# An antibody Fv against a phage tail assembly protein

The target is a phage tail assembly protein from Hyphomicrobiales, possibly a single domain of it. Its site combines a strand and loop with a neighboring helical surface, offering exposed backbone, nonpolar side chains and several glutamates.

Target sequence: MTKTPAPAGEEKPRSIVVPLEFPIEVTIEGEGSPRSYNQLTIRRMKARDSYIAEDEGSKVKAGYRMFAALAGVPLAVIEELDTVDVAAVGEAVATMMGKRLTDLMGEMDKPRAVTGATS

Starting Fv: VH: EVQLVESGGGVVQPGGSLRLSCVASGFDFGKSDMNWVRQAPGKGLEWVAFVSKDGTEKYYAESVRGRFTISRDDSKNTVFLQMDSLRPEDTAIYYCAKSSKIKINRRIFTILYHWGQGTLVTVSS VL: QSALTQPASVSGSPGQSITISCTGTTSIFGRHTYPSWYQQHPGKAPKAIIFDALYGYSGISNRFSGSKFGNTASLTISGLQAEDEADYYCAANINGGIFLFGGGTKVTVL

Structure prediction before any mutation:
Amino acid sequence: MTKTPAPAGEEKPRSIVVPLEFPIEVTIEGEGSPRSYNQLTIRRMKARDSYIAEDEGSKVKAGYRMFAALAGVPLAVIEELDTVDVAAVGEAVATMMGKRLTDLMGEMDKPRAVTGATS
Amino acid sequence: EVQLVESGGGVVQPGGSLRLSCVASGFDFGKSDMNWVRQAPGKGLEWVAFVSKDGTEKYYAESVRGRFTISRDDSKNTVFLQMDSLRPEDTAIYYCAKSSKIKINRRIFTILYHWGQGTLVTVSS
Amino acid sequence: QSALTQPASVSGSPGQSITISCTGTTSIFGRHTYPSWYQQHPGKAPKAIIFDALYGYSGISNRFSGSKFGNTASLTISGLQAEDEADYYCAANINGGIFLFGGGTKVTVL
Repeated sequence: MTKTPAPAGEEKPRSIVVPLEFPIEVTIEGEGSPRSYNQLTIRRMKARDSYIAEDEGSKVKAGYRMFAALAGVPLAVIEELDTVDVAAVGEAVATMMGKRLTDLMGEMDKPRAVTGATS
Repeated sequence: EVQLVESGGGVVQPGGSLRLSCVASGFDFGKSDMNWVRQAPGKGLEWVAFVSKDGTEKYYAESVRGRFTISRDDSKNTVFLQMDSLRPEDTAIYYCAKSSKIKINRRIFTILYHWGQGTLVTVSS
Repeated sequence: QSALTQPASVSGSPGQSITISCTGTTSIFGRHTYPSWYQQHPGKAPKAIIFDALYGYSGISNRFSGSKFGNTASLTISGLQAEDEADYYCAANINGGIFLFGGGTKVTVL
């Protein structure tokens, strides 16, 4: 079967490719050539992904942990993105969640009440 | 293709000695920090020793300090672990591992990226 | 000096996501320190897992993701598969040369 008809009512991508305006360079010292991430591929969100960052006190960090999980990269890669590229990743993630980017960013701007203040 | 091949393991009595070797290929050995990591049967990983690329810095786990000596011979692409005064608790698979620095833009992470397949040391009567 | 604390075991069914925690002290997990993670199948040498995902050179898929909050690092395996059944170790690099390993977590796929 080379193509499946779209399900009734909707057609959503399996992933979204986000080109980066400011690529992330990854180098292993003494090993081969540097590699650049010129894009990130954002997979579809599954129900269990909603548990990502439940223990995270910062809504911004919680959002970045979600971005990292759906992009399949370490949080450090998301933290090194230019803010233009973070916004583009956020739009892709919001699309995968059925939300507008402004709704997602509003959630990230608010302080979270559930901090990891317990030691 | 990076390869690390350990040798020199075997069975010795307590108080005995062994010298482990790890021959490296596929990378610039002279610019690489090297490590020994061991794993006792059924147990977790334990870092054992480190030698810097220029050979001037050496670090040891407290459990082996004074008994084990790490060294390197860059002309042979080889790192060694001289193990003296061996004890039954030194029984383990000994892995050779290369430290690698990963840069993500300006952030740096140090990991044990390349590992050998290990050599078994058994210390028993 | 403080050890890194991991749960002894974590289990899940195929297709689920699981998370392995790794807790240390502030002296081990400074603001800019990220742990490394190692996968070990029975009878095999350990394999660094987070790095391989970054380069796409390994057989370890992009289903592995790492994060850190405060003194706790986490490794998440999404879409759990039978080949993920292995032991997982976190480690911290101290002073550029010393590695401190966690006690390891056995992952069982039910």

Numbering runs sequentially along each chain, not by an antibody scheme. Binder residues are marked VH or VL, and unmarked residues belong to the target. All structures and outcomes here are model predictions; none comes from an experiment.

At the start, CDR-H3 runs alongside the strand and loop from E25 to E29 and reaches the helix bearing A76, E79 and E80. CDR-L2 lies against V26, I28, R35, Y37 and P74. Each variant is built on, and compared with, the best design so far, called the template.

## VH N105Y and VL F51M

With VH N105Y and VL F51M, affinity will probably decrease. In the template, VH N105 in CDR-H3 rests on I24 and hydrogen-bonds to the backbone of E25, while framework residue VL F51 only grazes I28. The variant has no reliable pose. Tyrosine may be too bulky beside the strand, but the swaps are not separated.

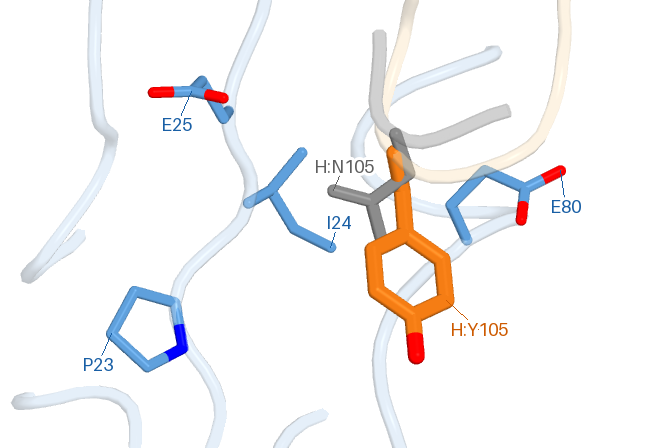
VH N105Y near I24, E25 and E80, with the old side chain gray, the new one orange and target residues blue. Only one of the repeated predictions is pictured each time, with dashes for its possible hydrogen bonds; the text counts only contacts that most of the models share.

## VH I104F and VH R107Q

For VH I104F with VH R107Q, the predicted call is worse. In the template's CDR-H3, VH I104 fits against V26, V77 and E80, and VH R107 forms salt bridges with E79 and E80. The variant cannot be placed with confidence, so a crowding ring and a lost charge are both possible causes.

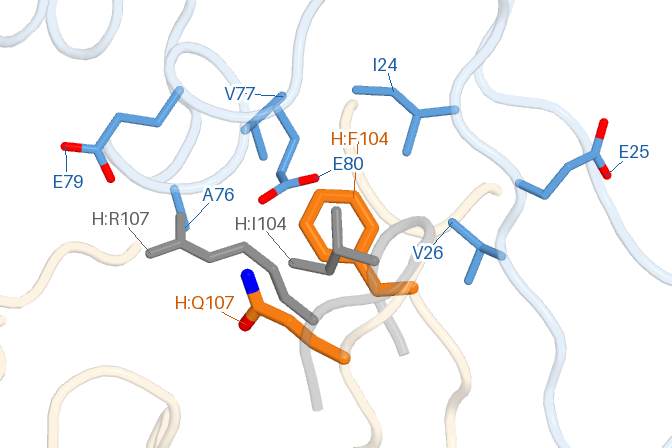
VH I104F and VH R107Q among V26, V77, E79 and E80.

## VL L54I and VL Y55P

With VL L54I and VL Y55P in place, the binder is predicted to match the template. In CDR-L2, VL I54 keeps P74 but gives up Y37. VL P55 trades the tyrosine's contacts with V26 and I28 for Y37, retaining R35. The pose shifts and VL A53 takes over the backbone hydrogen bond to Y37, which may compensate.

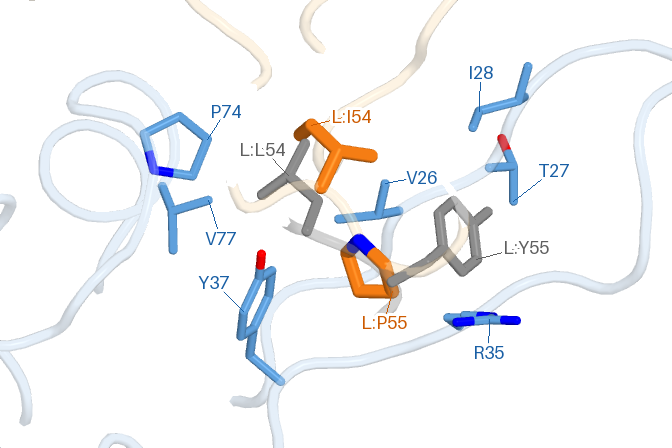
VL L54I and VL Y55P near V26, I28, R35, Y37 and P74.

## VL L54Y and VL Y55Q

Taken together, VL L54Y and VL Y55Q do little to predicted binding. VL Y54 still meets P74 but loses Y37, and VL Q55 merely brushes R35. The template's fuller packing here seems dispensable.

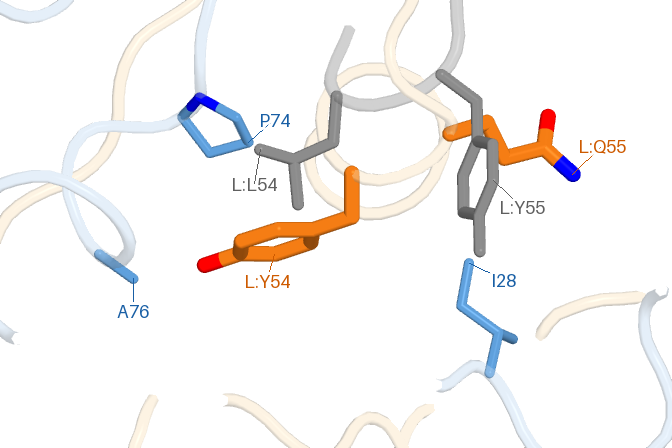
VL L54Y and VL Y55Q near I28, P74 and A76, with the template overlaid on the new pose.

## VH F27L and VH R107G

Carrying VH F27L and VH R107G, the binder appears in the model to underperform the template. No dependable pose emerges. Glycine removes the side chain that pairs with E79 and E80 and may loosen CDR-H3. VH F27, in CDR-H1, has no steady target contact, though replacing it could affect the fold.

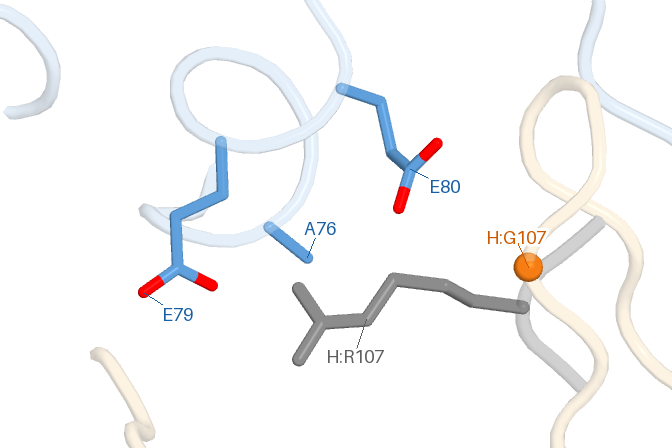
VH R107G beside A76, E79 and E80.

## VL L54I and VL Y55W

Given VL L54I and VL Y55W, affinity will probably stay put. VL I54 packs against V26 and P74, and its backbone hydrogen bond moves from Y37 to R35. VL W55 covers I28 and R35 but leaves V26. The larger ring seems to rearrange contacts for no net gain.

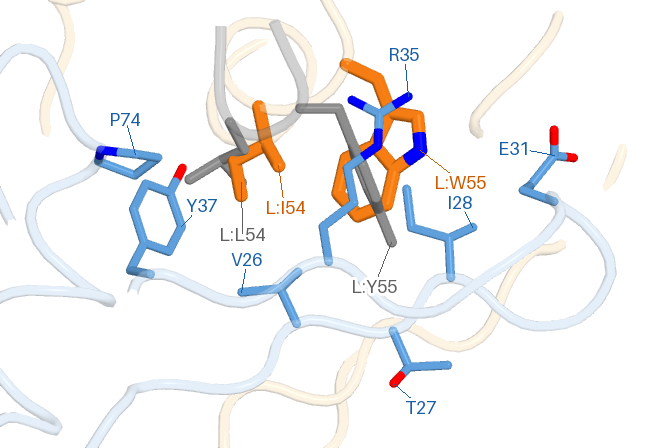
VL L54I and VL Y55W near V26, I28, R35, Y37 and P74.

## VL Y34L and VL Y55N

For VL Y34L with VL Y55N, the predicted call is no real difference. VL Y34, in CDR-L1, gives up its packing with A76 and its hydrogen bond to E79. Neither new residue touches the target steadily, which suggests that neither tyrosine is an anchor.

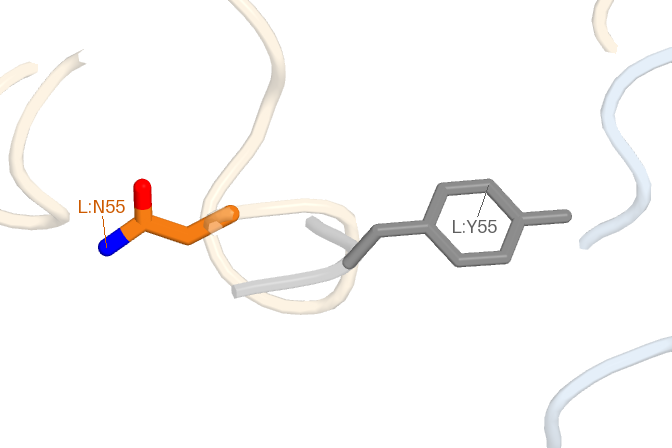
VL Y55N with the template overlaid on the new pose and no target residue near enough to draw.

## VH K103P and VL Y55K

With VH K103P and VL Y55K in place, the binder is predicted to fall far below the template. The model finds no convincing pose. VH K103 pairs backbone to backbone with T27, and proline, rigid and lacking an amide hydrogen, could break that pairing. The tolerance of VL 55 so far points toward the proline, although lysine near R35 could also repel.

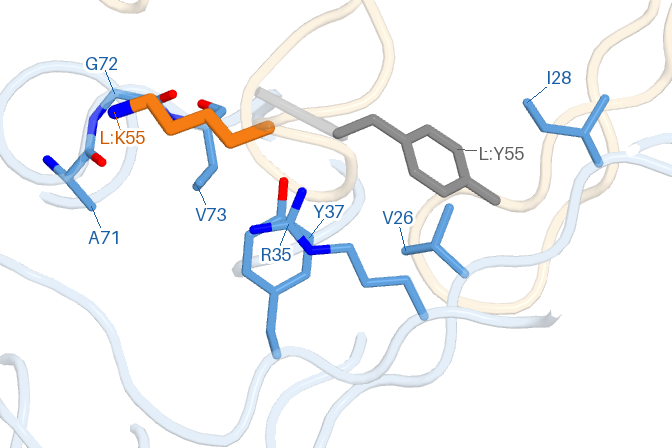
VL Y55K near V26, I28, R35 and Y37, with the variant overlaid on the template's pose.

## VH S100L and VH R107K

Together, VH S100L and VH R107K leave predicted binding about level. VH L100 packs against I28 and E31, which the serine only skims. VH K107 keeps the salt bridge to E79 but only packs against E80. As the pose moves, VH K98 and VH H114 lose their polar links to E31, so gains and losses may cancel.

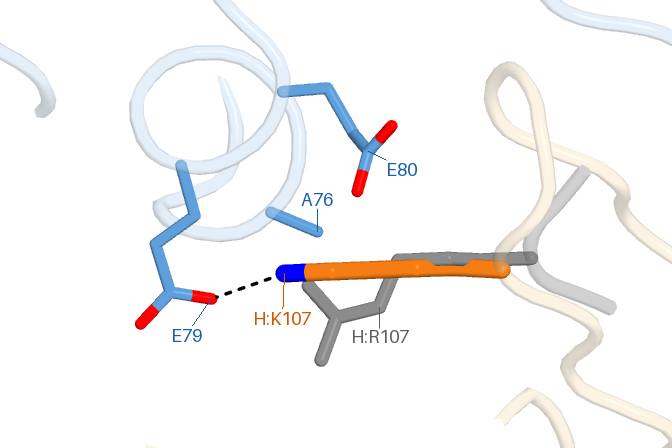
VH R107K beside A76, E79 and E80.

## VH R106S and VH R107Q

Carrying VH R106S and VH R107Q, the binder appears in the model to outbind the template. VH R106 hardly reaches E80, whereas serine hydrogen-bonds to it through both backbone and side chain. VH Q107 replaces the salt bridges with hydrogen bonds to E79 and E80, and both it and VH I104 gain packing with A76.

Shorter, neutral side chains may let the loop settle against the helix. VH R107Q fares worse alongside VH I104F, so its partner matters and the credit here belongs to the pair. This variant becomes the template.

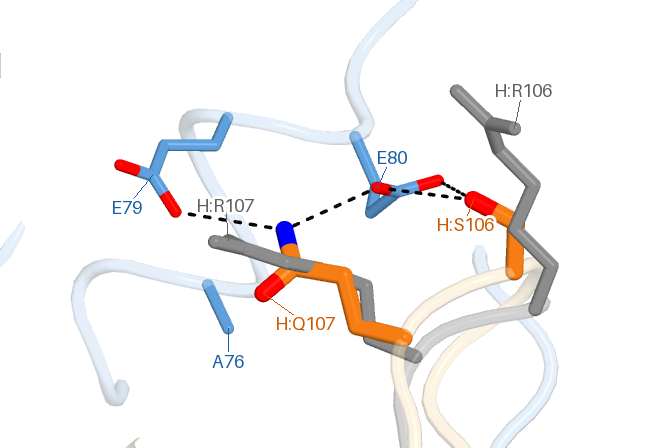
VH R106S and VH R107Q beside A76, E79 and E80.

## VH K103T and VL G56V

With VH K103T and VL G56V, affinity will probably increase greatly. VH T103 keeps the backbone pairing with T27, and its branched side chain is of a kind that favors strands. In CDR-L2, VL V56 packs against I28, where glycine only brushes R35.

The pose shifts: VH I104 gains P74, and the salt bridge from VH K98 moves from E31 to E29. A steadier strand and added nonpolar contact could both contribute. Both swaps join the template.

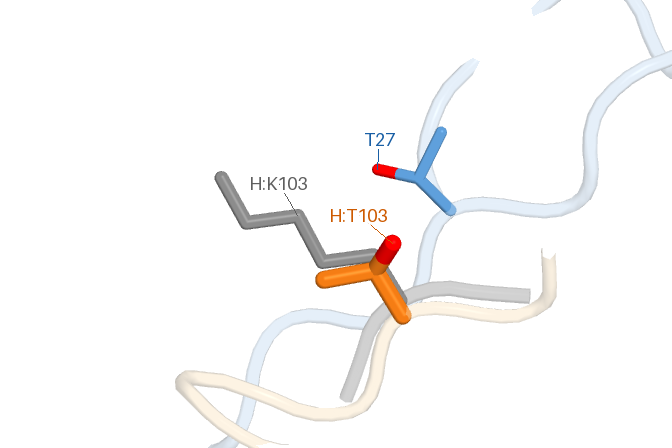
VH K103T beside T27.

## VL R31N and VL T33D

For VL R31N with VL T33D, the predicted call is about the same. VL R31 loses only glancing contact with E56 and K61, and VL 33 makes no steady contact before or after. These CDR-L1 positions look peripheral.

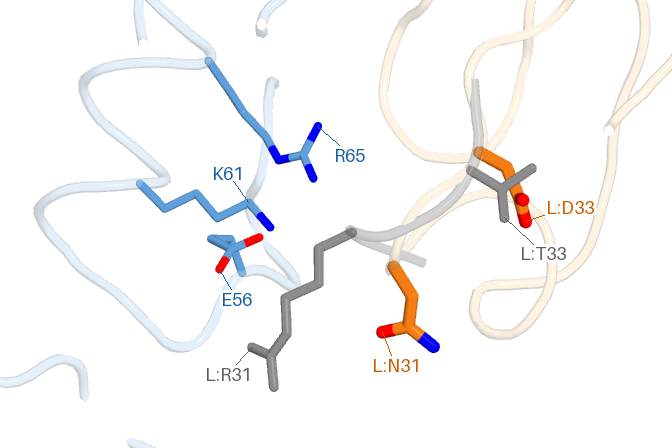
VL R31N and VL T33D near E56, K61 and R65.

## VL G30R and VL R31N

With VL G30R and VL R31N in place, the binder is predicted to trail the template badly. Neither new residue holds the target, yet the pose moves, separating VH K98 from E29 and VH I104 from P74. Since VL R31N is tolerated beside VL T33D, suspicion falls on losing the glycine, which may shape CDR-L1. Direct contacts at these positions do not explain the drop.

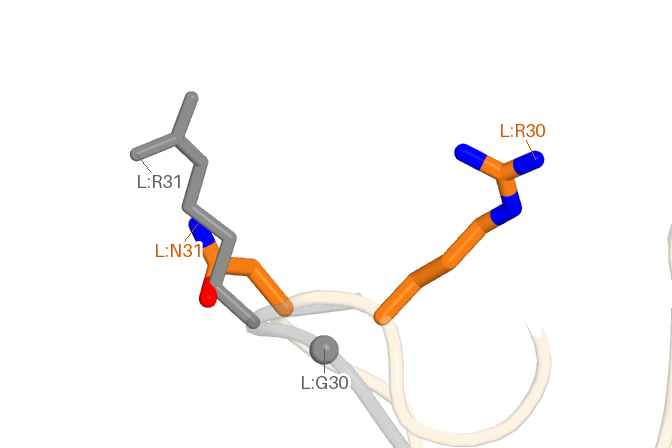
VL G30R and VL R31N with the template overlaid on the new pose and no target residue near enough to draw.

## VH F109L and VL D52Y

Combined, VH F109L and VL D52Y sharply reduce predicted binding. VH F109 packs against A76, while leucine only grazes P74. In CDR-L2, VL Y52 touches P74 as the aspartate does. In the altered pose, VH I104 loses P74 and A76, and VH Q107 loses its bond to E79. Either size change could unseat CDR-H3.

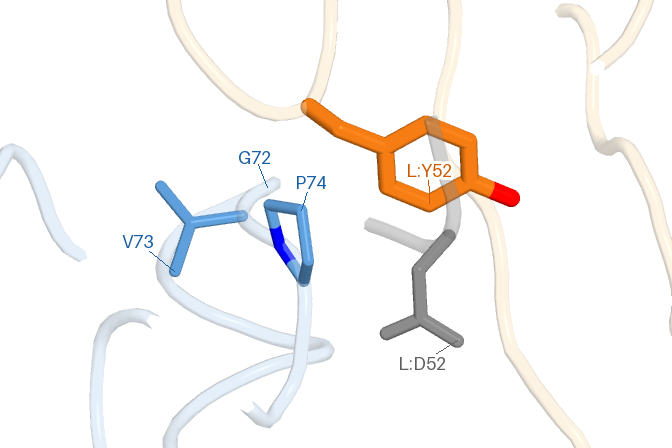
VL D52Y near G72, V73 and P74, with the template overlaid on the new pose.

## VH Y113F and VH H114Y

Carrying VH Y113F and VH H114Y, the binder appears in the model to fall well short of the template. At the base of CDR-H3, VH F113 lacks the hydroxyl that bonds to E31 and packs against I28 in place of G30. VH Y114 makes its own bond to E31, where histidine only skims E29 and G30. This exchange may pull the loop out of position, since VH K98 loses E29, VH I104 loses P74 and VH F109 loses A76.

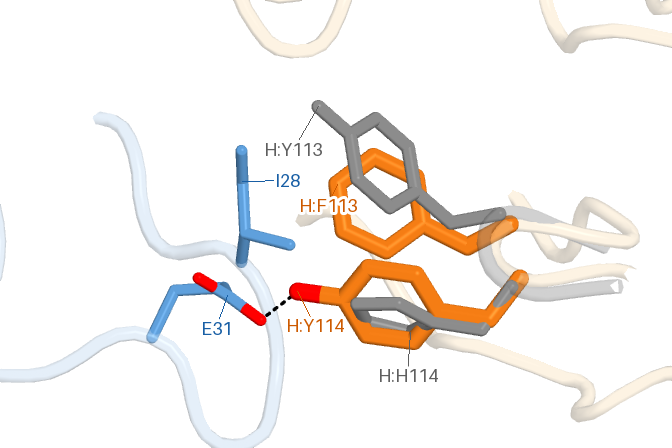
VH Y113F and VH H114Y near I28 and E31, with the template overlaid on the new pose.

## VH N105Y and VL R31W

Given VH N105Y and VL R31W, affinity will probably drop steeply. VH Y105 still packs against I24 and E80, but the hydrogen bonds to E25 vanish and the pose shifts. VL W31 gains L75. Both variants containing VH N105Y lose ground, which implicates that swap without isolating it.

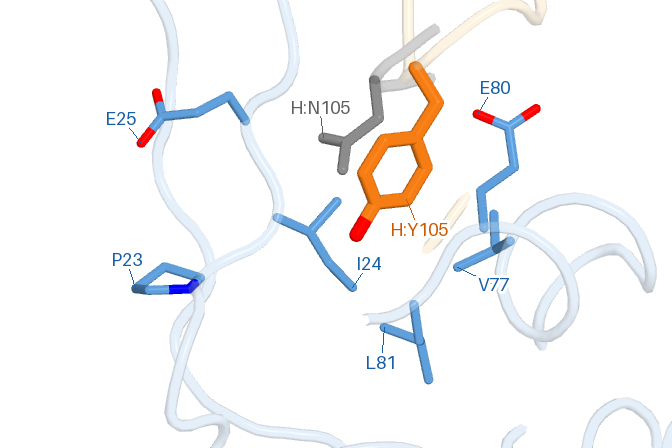
VH N105Y near I24, E25, V77 and E80.

## VL R31K and VL D52K

For VL R31K with VL D52K, the predicted call is far worse. Neither lysine makes steady contact, so VL 52 no longer meets P74. The pose shifts, and VH I104 again loses P74 and A76. The charge reversal is the likelier cause, as VL R31K is conservative and both variants replacing VL D52 fare poorly.

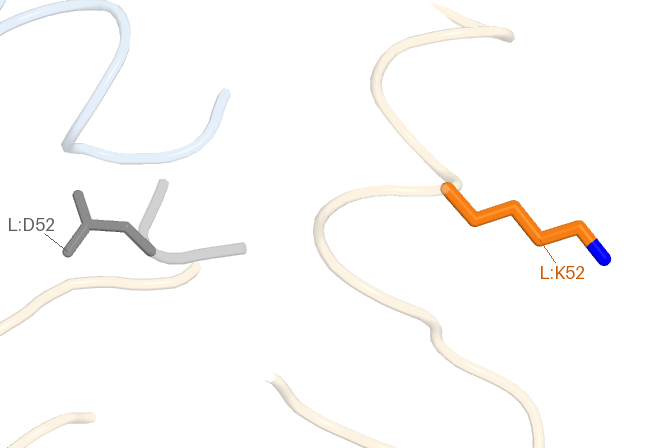
VL D52K with the template overlaid on the new pose and no target residue near enough to draw.

## What this target wants

The best design carries VH K103T, VH R106S, VH R107Q and VL G56V. It is predicted to bind far better than the start, with a confidently modelled interface.

Final Fv: VH: EVQLVESGGGVVQPGGSLRLSCVASGFDFGKSDMNWVRQAPGKGLEWVAFVSKDGTEKYYAESVRGRFTISRDDSKNTVFLQMDSLRPEDTAIYYCAKSSKITINSQIFTILYHWGQGTLVTVSS VL: QSALTQPASVSGSPGQSITISCTGTTSIFGRHTYPSWYQQHPGKAPKAIIFDALYVYSGISNRFSGSKFGNTASLTISGLQAEDEADYYCAANINGGIFLFGGGTKVTVL

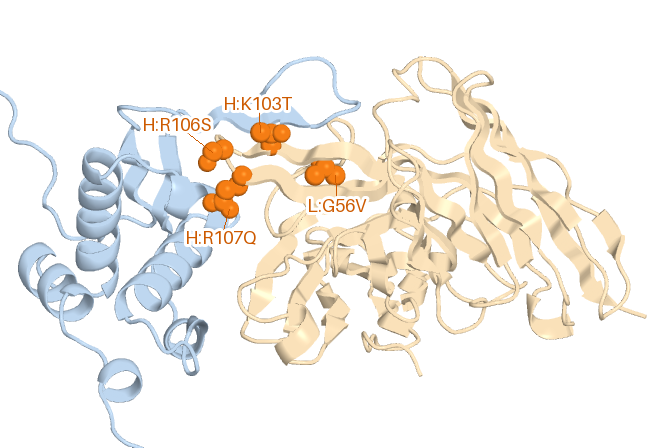
The final complex, with the target pale blue, the binder pale orange and the changed side chains as orange spheres.

The predictions favor a CDR-H3 that pairs with the target's backbone, through VH K101 at E29, VH T103 at T27 and VH N105 at E25. They favor aliphatic side chains on the nonpolar surface: VH I104 against V26, P74, A76 and V77, and VH I102 and VL V56 against I28. At E79 and E80, the neutral hydrogen bonding of VH S106 and VH Q107 is preferred to a pair of arginines. Around this core, they favor keeping VH K98 for E29, VH Y113 for E31, VH F109 for A76 and VL D52 beside P74.

VL 54 and VL 55 accept varied side chains in the starting background, without gain. The swaps to avoid are proline at VH 103, aromatic rings at VH 104 or VH 105, glycine at VH 107, arginine at VL 30 and large residues at VL 52. Every swap is tested with a partner, so each position's preference remains an inference.